Designing a helical minibinder against a Chloroflexota signal transduction protein

The target was a signal transduction protein from Chloroflexota, possibly just one domain of it: MLRETKVRQCMTSPAISVTPNTTLHEAKKIMLEHHIRHLPVVKNQELVGILSSGDVRRASPSDATSLSVWELNYLWEQILVESSMTTKVISVHPDTPVLEAARLLAEHRFGCLPVVDANKHLQGILTEIDILRLVIQYMENAERPYADTVDEGWAAPSL

The starting binder had 90 residues: DEEDEEKLEYYFKLAEEYAEKFERNWEKYKETGDSEDVIEALELFVILVLIMEEEENEDEEDRLDELIQAAREMIVEFLEYFIEKEEEEE

Backbone model:
Amino acid sequence: MLRETKVRQCMTSPAISVTPNTTLHEAKKIMLEHHIRHLPVVKNQELVGILSSGDVRRASPSDATSLSVWELNYLWEQILVESSMTTKVISVHPDTPVLEAARLLAEHRFGCLPVVDANKHLQGILTEIDILRLVIQYMENAERPYADTVDEGWAAPSL
Amino acid sequence: DEEDEEKLEYYFKLAEEYAEKFERNWEKYKETGDSEDVIEALELFVILVLIMEEEENEDEEDRLDELIQAAREMIVEFLEYFIEKEEEEE
């Protein structure tokens, strides 16, 4: 049942994260390597912020400066994630209904939702693309209804 | 770079065309149950958004944001439609 589908069923897990002391240069490399636009920021296992590719771009030294390439790279390596991250972060729980999470993304125009447990420990990250893939899969299964009957029996065997 | 700007404009126009194509195909799906064209339009739209995000498009940031917002609104519409259908069948 789609109304009972939870964030844990479509979120990206584990989430790739950084710390407040990570440099923006390193964070940018991680974003490019993994083809992602958002990095949860974790300190002592706890979510403390989120960094977007836009945050990195806005904090980066500009090409319009009179600095040399070497000077720009040096400054670039001194800027920490903590200085550019968003600290007021709205998150969801793995058991949040997917419709509620989708409404949060649309209402606030968020780029992502970090997924945390009751202790604020990061469990995953949810984007509109994750939910789009869920919807596509749901529509494909609707054309093959006998493949859908497994969900109520989808529990790990008790080995 | 002028060639990169032309390429990016092409991707934006294509993404906007697929968003419009989605709306037509979604109405058709609701009438016929044929999901193939809707799924194709969604998959292509996702791919285009990912490509544009990698291009680091500062000058077109607002335009990209609106395409992504349209995707968020489509997702809500999908989920609400299918949940309502599940409730009607109960």

The site was mostly helical. Binder helix 2 lay along target I129, L132, I136 and M139, while helix 3 ran from target R57 and R109, past E128, to a hydrophobic patch formed by L2, V98, L99 and V135. All structures and binding outcomes here were predicted by computer, not measured in an assay. Each mutant was built on the best design so far, called the current lead, and compared with it. Substitutions always refer to the binder.

The first mutant was W26M/E36K/M52L. W26 in helix 1 and M52 in helix 2 had no steady target contact, and E36 in helix 2 only grazed target E143. After these substitutions, the binder was predicted to bind tighter, and it became the current lead. The new residues added no contacts of their own. K36 may have eased repulsion near target E143, but the contacts did not explain the gain.

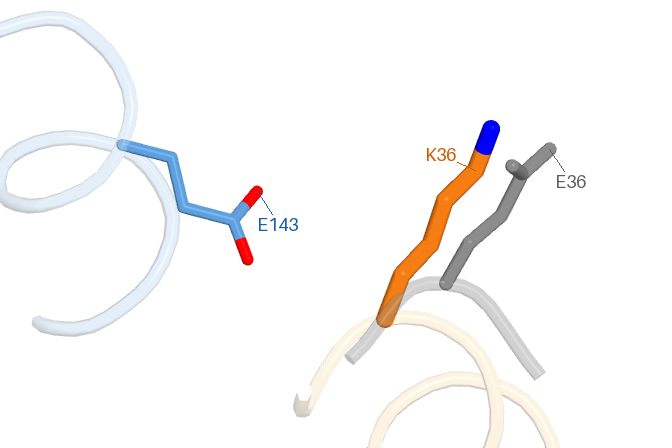
E36K beside target E143, with the old side chain gray, the new one orange and target residues blue. In every panel, a dashed line is a polar contact in that particular model; only those that persist from model to model count as bonds in the text.

E90Q changed the binder's last residue, which had formed a salt bridge with target R3. It rendered the binder neither more nor less potent in the prediction and was not kept. Q90 rested against target M1, and binder E87 took up the bridge to R3, perhaps compensating.

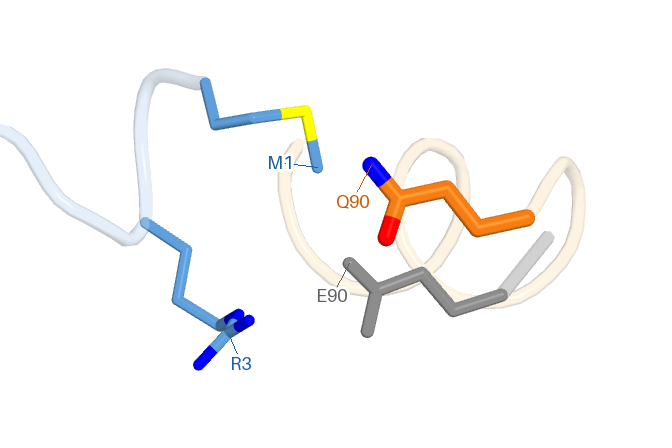
E90Q with target M1 and R3.

E61D/L79I/E90P altered helix 3 and the tail. E61 and E90 had paired with target R57 and R3, and L79 had contacted target L2, L99 and V135. The predicted result was a setback. D61 and I79 kept their partners and P90 made no steady contact, while binder R72 lost its bridge to target E128. Isoleucine branches close to the backbone and may have fitted the patch less well, though it was not tested alone.

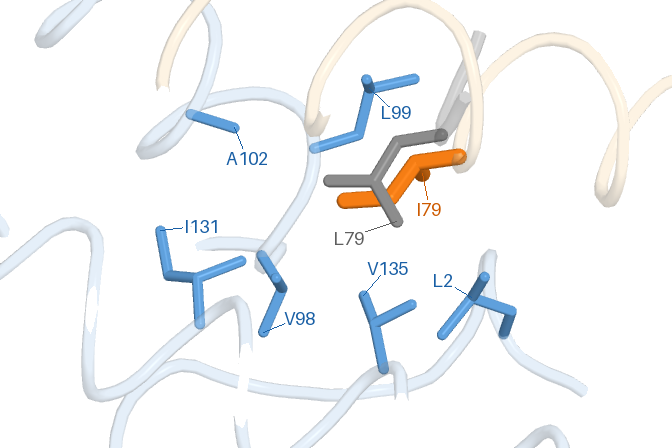
L79I among target L2, V98, L99 and V135.

In E56D/E61P/L79Y, loop residue E56 had only brushed target L32, while E61 and L79 had the contacts just described. Due to these substitutions, the modelled interaction was severely undermined. P61 touched target R57 without a salt bridge, and Y79 added target V98. Proline lacks the backbone hydrogen-bond donor used in helices, and tyrosine brought bulk and a hydroxyl to a nonpolar patch, so either could have been costly.

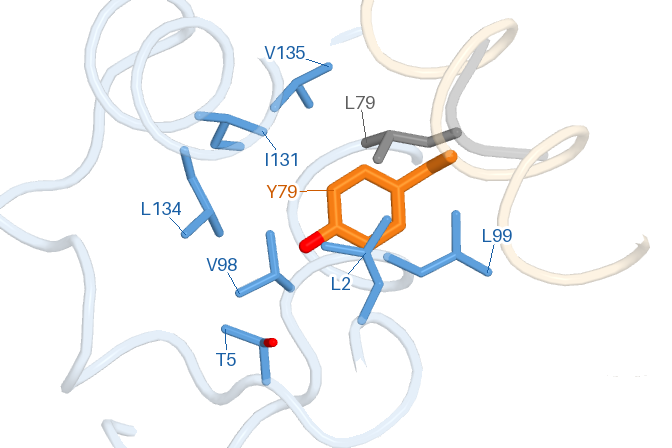
L79Y among target L2, V98, L99 and V135.

E66K/R72M/E77D lay entirely in helix 3. E66 had paired with target R109, and E77 had no steady contact. R72 had lain against target L105, A106 and R109, hydrogen-bonded to the F110 backbone and bridged to E128. The mutant was predicted only to match the current lead, which stayed. The binder shifted, K66 lost its partner, and M72 settled against target A102, L105, A106, E128 and I131. Nonpolar packing may have offset the lost polar bonds.

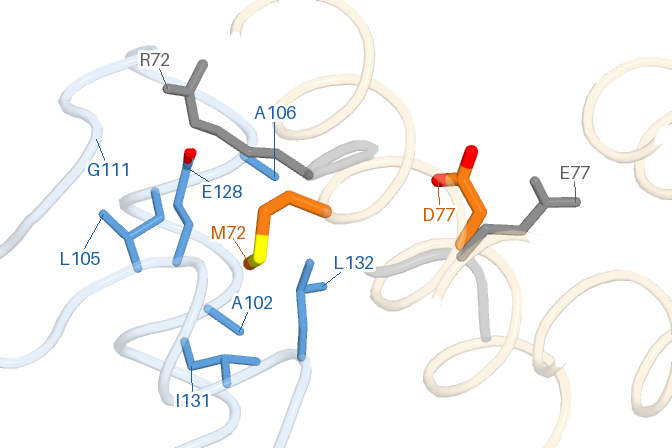
R72M and E77D, with target A102, L105, A106, E128 and I131.

I68L changed a helix 3 residue that had made only glancing contact with target E128. After this substitution, the binder was expected to bind tighter, and it became the current lead. L68 packed against E128, and binder Y29, V38 and I39 gained contacts around target M139 and E140. Leucine favors helices more than isoleucine does, and its shape probably seated this helix better.

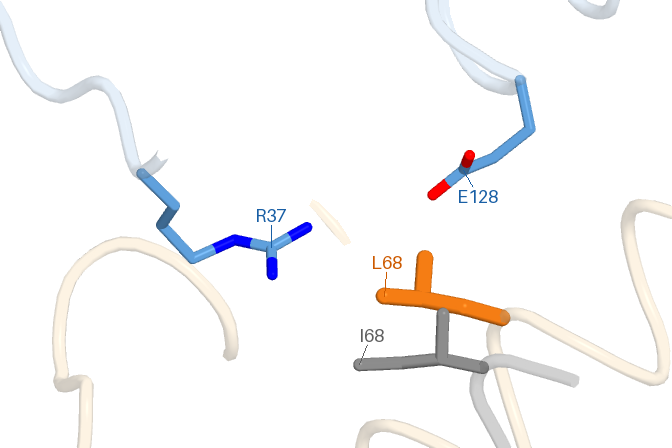
I68L with target R37 and E128.

R72M/L79I combined two earlier substitutions. R72 had held its polar bonds to target F110 and E128, and L79 had touched target L2, V98 and L99. The pair rendered the binder less potent in the prediction. M72 packed as before, I79 lost target V98, and the shifted binder gave up the hydrogen bond from S35 to target E143. Since I79 had now appeared in both weaker mutants of these two kinds of side chain change, it was a plausible suspect.

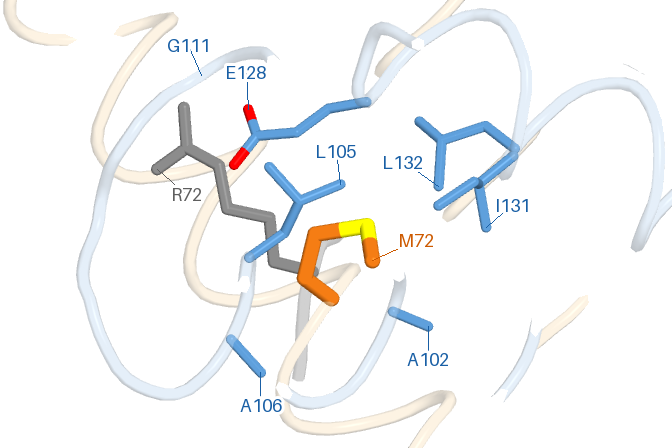
R72M among target A102, L105, A106, E128 and I131.

E56M/N57D/R72M joined the same methionine to changes in the loop before helix 3. E56 had bridged to target K28, N57 had no steady contact, and R72 had bonded to target F110 and E128. The predicted change was neutral, and it was not kept. Neither new loop residue engaged the target, and M72 again packed in a shifted pose. Methionine seemed tolerable here, which added to the suspicion about I79.

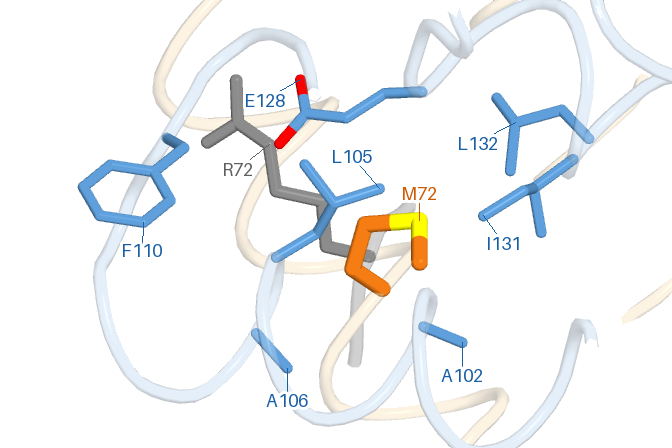
R72M with target L105, A106, F110, E128 and I131.

Q69L/F78H/E86D changed residues along helix 3. Q69 had hydrogen-bonded to the target A106 backbone, and F78 had covered target V135, Y138 and M139. E86 had hydrogen-bonded to target Y138 and the backbone of L2 and R3. Due to these substitutions, the computed interaction was greatly weakened. L69 could not form the hydrogen bond, H78 had no steady contact, and the shorter D86 kept target L2 and Y138 but lost M1 and R3. Any of these losses could have contributed.

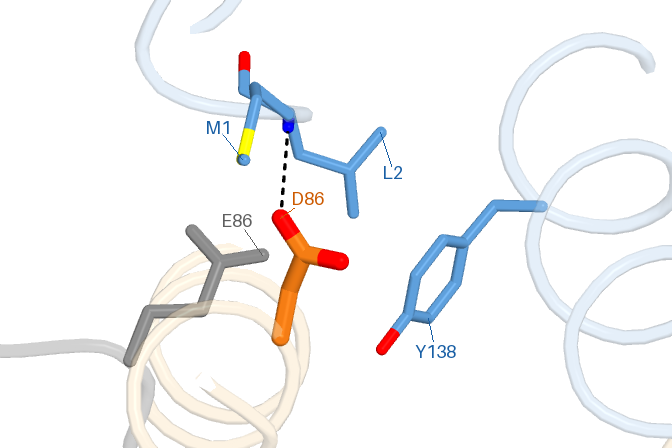
E86D with target M1, L2 and Y138.

L79F/F82Y/E87D altered the far end of helix 3. L79 had touched target L2, V98 and L99, F82 had lain on target Y138 and M139, and E87 had skimmed target R3. The current lead was predicted to remain the better binder. F79 added target I131 and V135, Y82 traded target M139 for L2, and D87 bridged to R3. More contacts did not mean a better fit, possibly because the larger side chains crowded the patch.

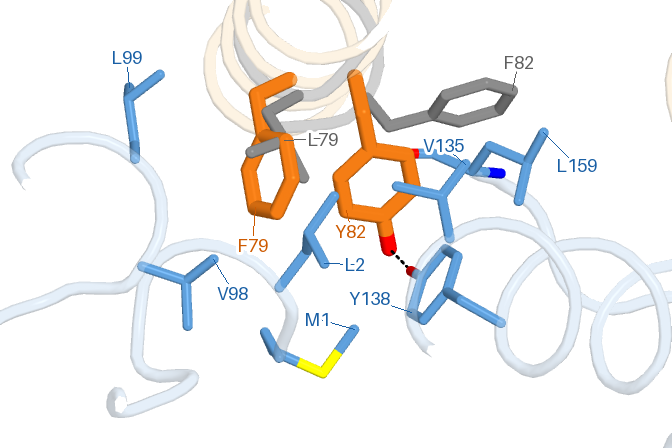
L79F and F82Y, with target L2, V98, L99, V135 and Y138.

In E17Y/V46K, E17 in helix 1 had no steady target contact, and V46 in helix 2 had touched target L132. After these substitutions, the binder was predicted to bind tighter, and it became the current lead. Y17 stayed off the interface, while K46 stretched across target I129, L132 and I136. Lysine's long hydrocarbon stem may have covered this surface well enough to outweigh the like charge of nearby target R133, although Y17 could also have helped.

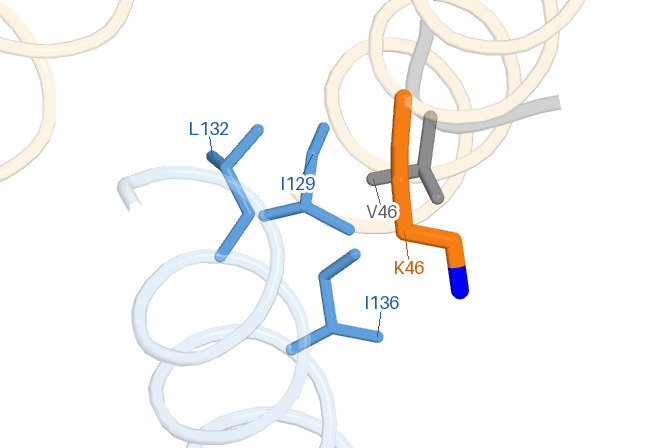
V46K against target I129, L132 and I136.

A71S/E90M replaced A71, which had sat against target E128 in helix 3, and E90, the partner of target R3. It left predicted potency about the same and was not kept. S71 only brushed target E128 and L132, and M90 rested on target M1. The terminal salt bridge again appeared dispensable.

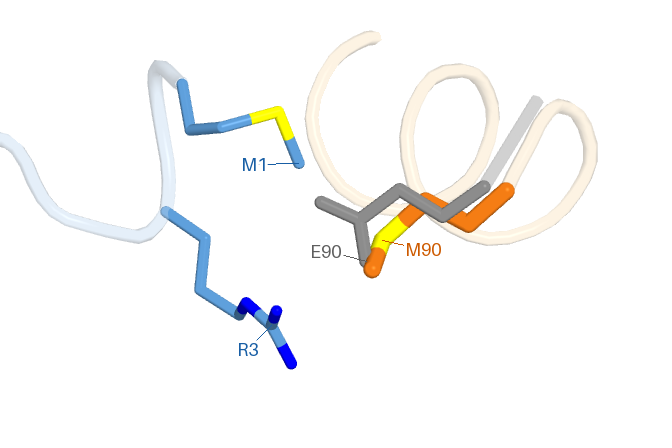
E90M with target M1 and R3.

L68Y/R72M changed two neighbors of target E128: L68 had packed against it, and R72 had bridged to it. The prediction was a setback. Y68 added target I129 and M72 made nonpolar contacts, while binder E66 lost its bridge to target R109. Because M72 had been tolerated in some mutants, the bulky tyrosine was the likelier cause, though this remained an inference.

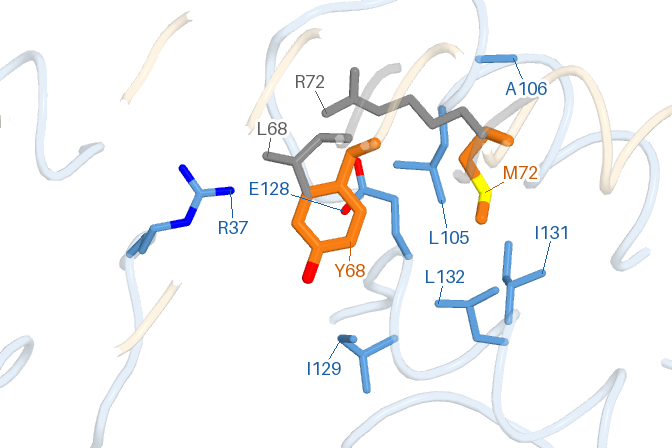
R72M and L68Y, with target L105, A106, E128, I129 and I131.

S35L/L42V altered helix 2, where S35 had hydrogen-bonded to target E143 and L42 had lain on target I136. Due to this pair, the modelled interaction was badly undermined. L35 contacted target I136, M139 and E140, V42 moved to target L132, and binder V38 and I39 lost target M139. A larger residue at 35 and a smaller one at 42 probably unseated the helix. The missing hydrogen bond seemed insufficient as a cause, since a neutral mutant had also lost it.

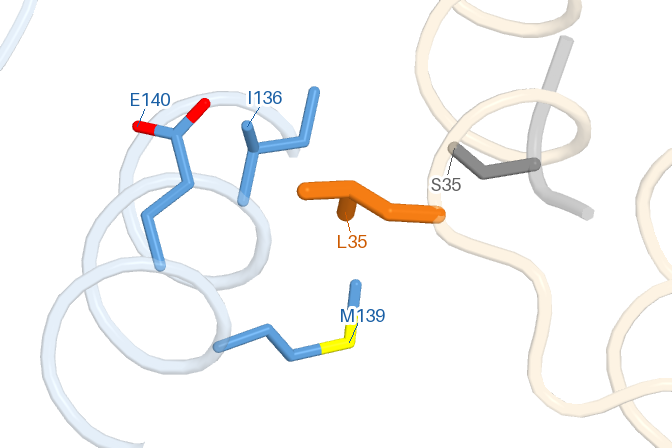
S35L with target I136, M139 and E140.

K46V/E80Y/E86Y restored the valine in helix 2 and replaced two helix 3 glutamates. K46 had spanned target I129, L132 and I136, E80 had bridged to target R103, and E86 had hydrogen-bonded to target L2, R3 and Y138. The current lead was predicted to be by far the better binder. V46 hardly reached target I129, Y80 touched only target A106, and Y86 packed without the hydrogen bonds. Lost coverage and lost polar bonds may both have mattered.

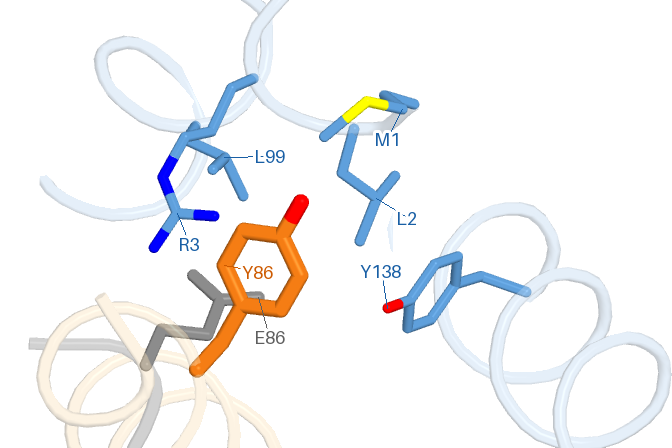
E86Y with target M1, L2, R3, L99 and Y138.

The best design overall carried E17Y/W26M/E36K/V46K/M52L/I68L and was predicted to bind far better than the start, with a confidently modelled interface: DEEDEEKLEYYFKLAEYYAEKFERNMEKYKETGDSKDVIEALELFKILVLILEEEENEDEEDRLDELLQAAREMIVEFLEYFIEKEEEEE

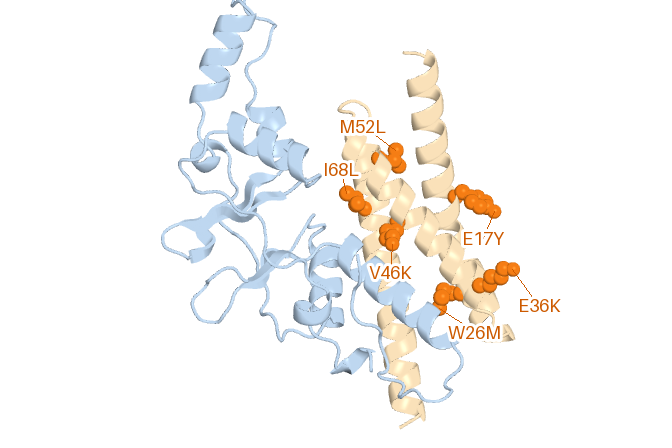
The final complex, with the target pale blue, the binder pale orange and side chains that differ from the start as orange spheres.

The predictions favored two helices covering the target's nonpolar surface, held by polar bonds at the edges. On helix 2, they favored small, polar S35 beside target E143, leucine at 42 on target I136, and a long side chain such as K46 across target I129, L132 and I136. On helix 3, they favored leucine at 68 against target E128, leucine at 79 in the target's L2/V98/L99 patch, and phenylalanines at 78 and 82 over target Y138 and M139. Binder Q69, E80 and E86 supplied polar bonds to target A106, R103 and the N-terminus. Position 90 accepted glutamine or methionine, and methionine at 72 never improved on arginine. The predictions argued against isoleucine or aromatics at 79, tyrosine at 68, proline at 61, shortening or replacing E86, and resizing 35 and 42, although each was tested only alongside other substitutions.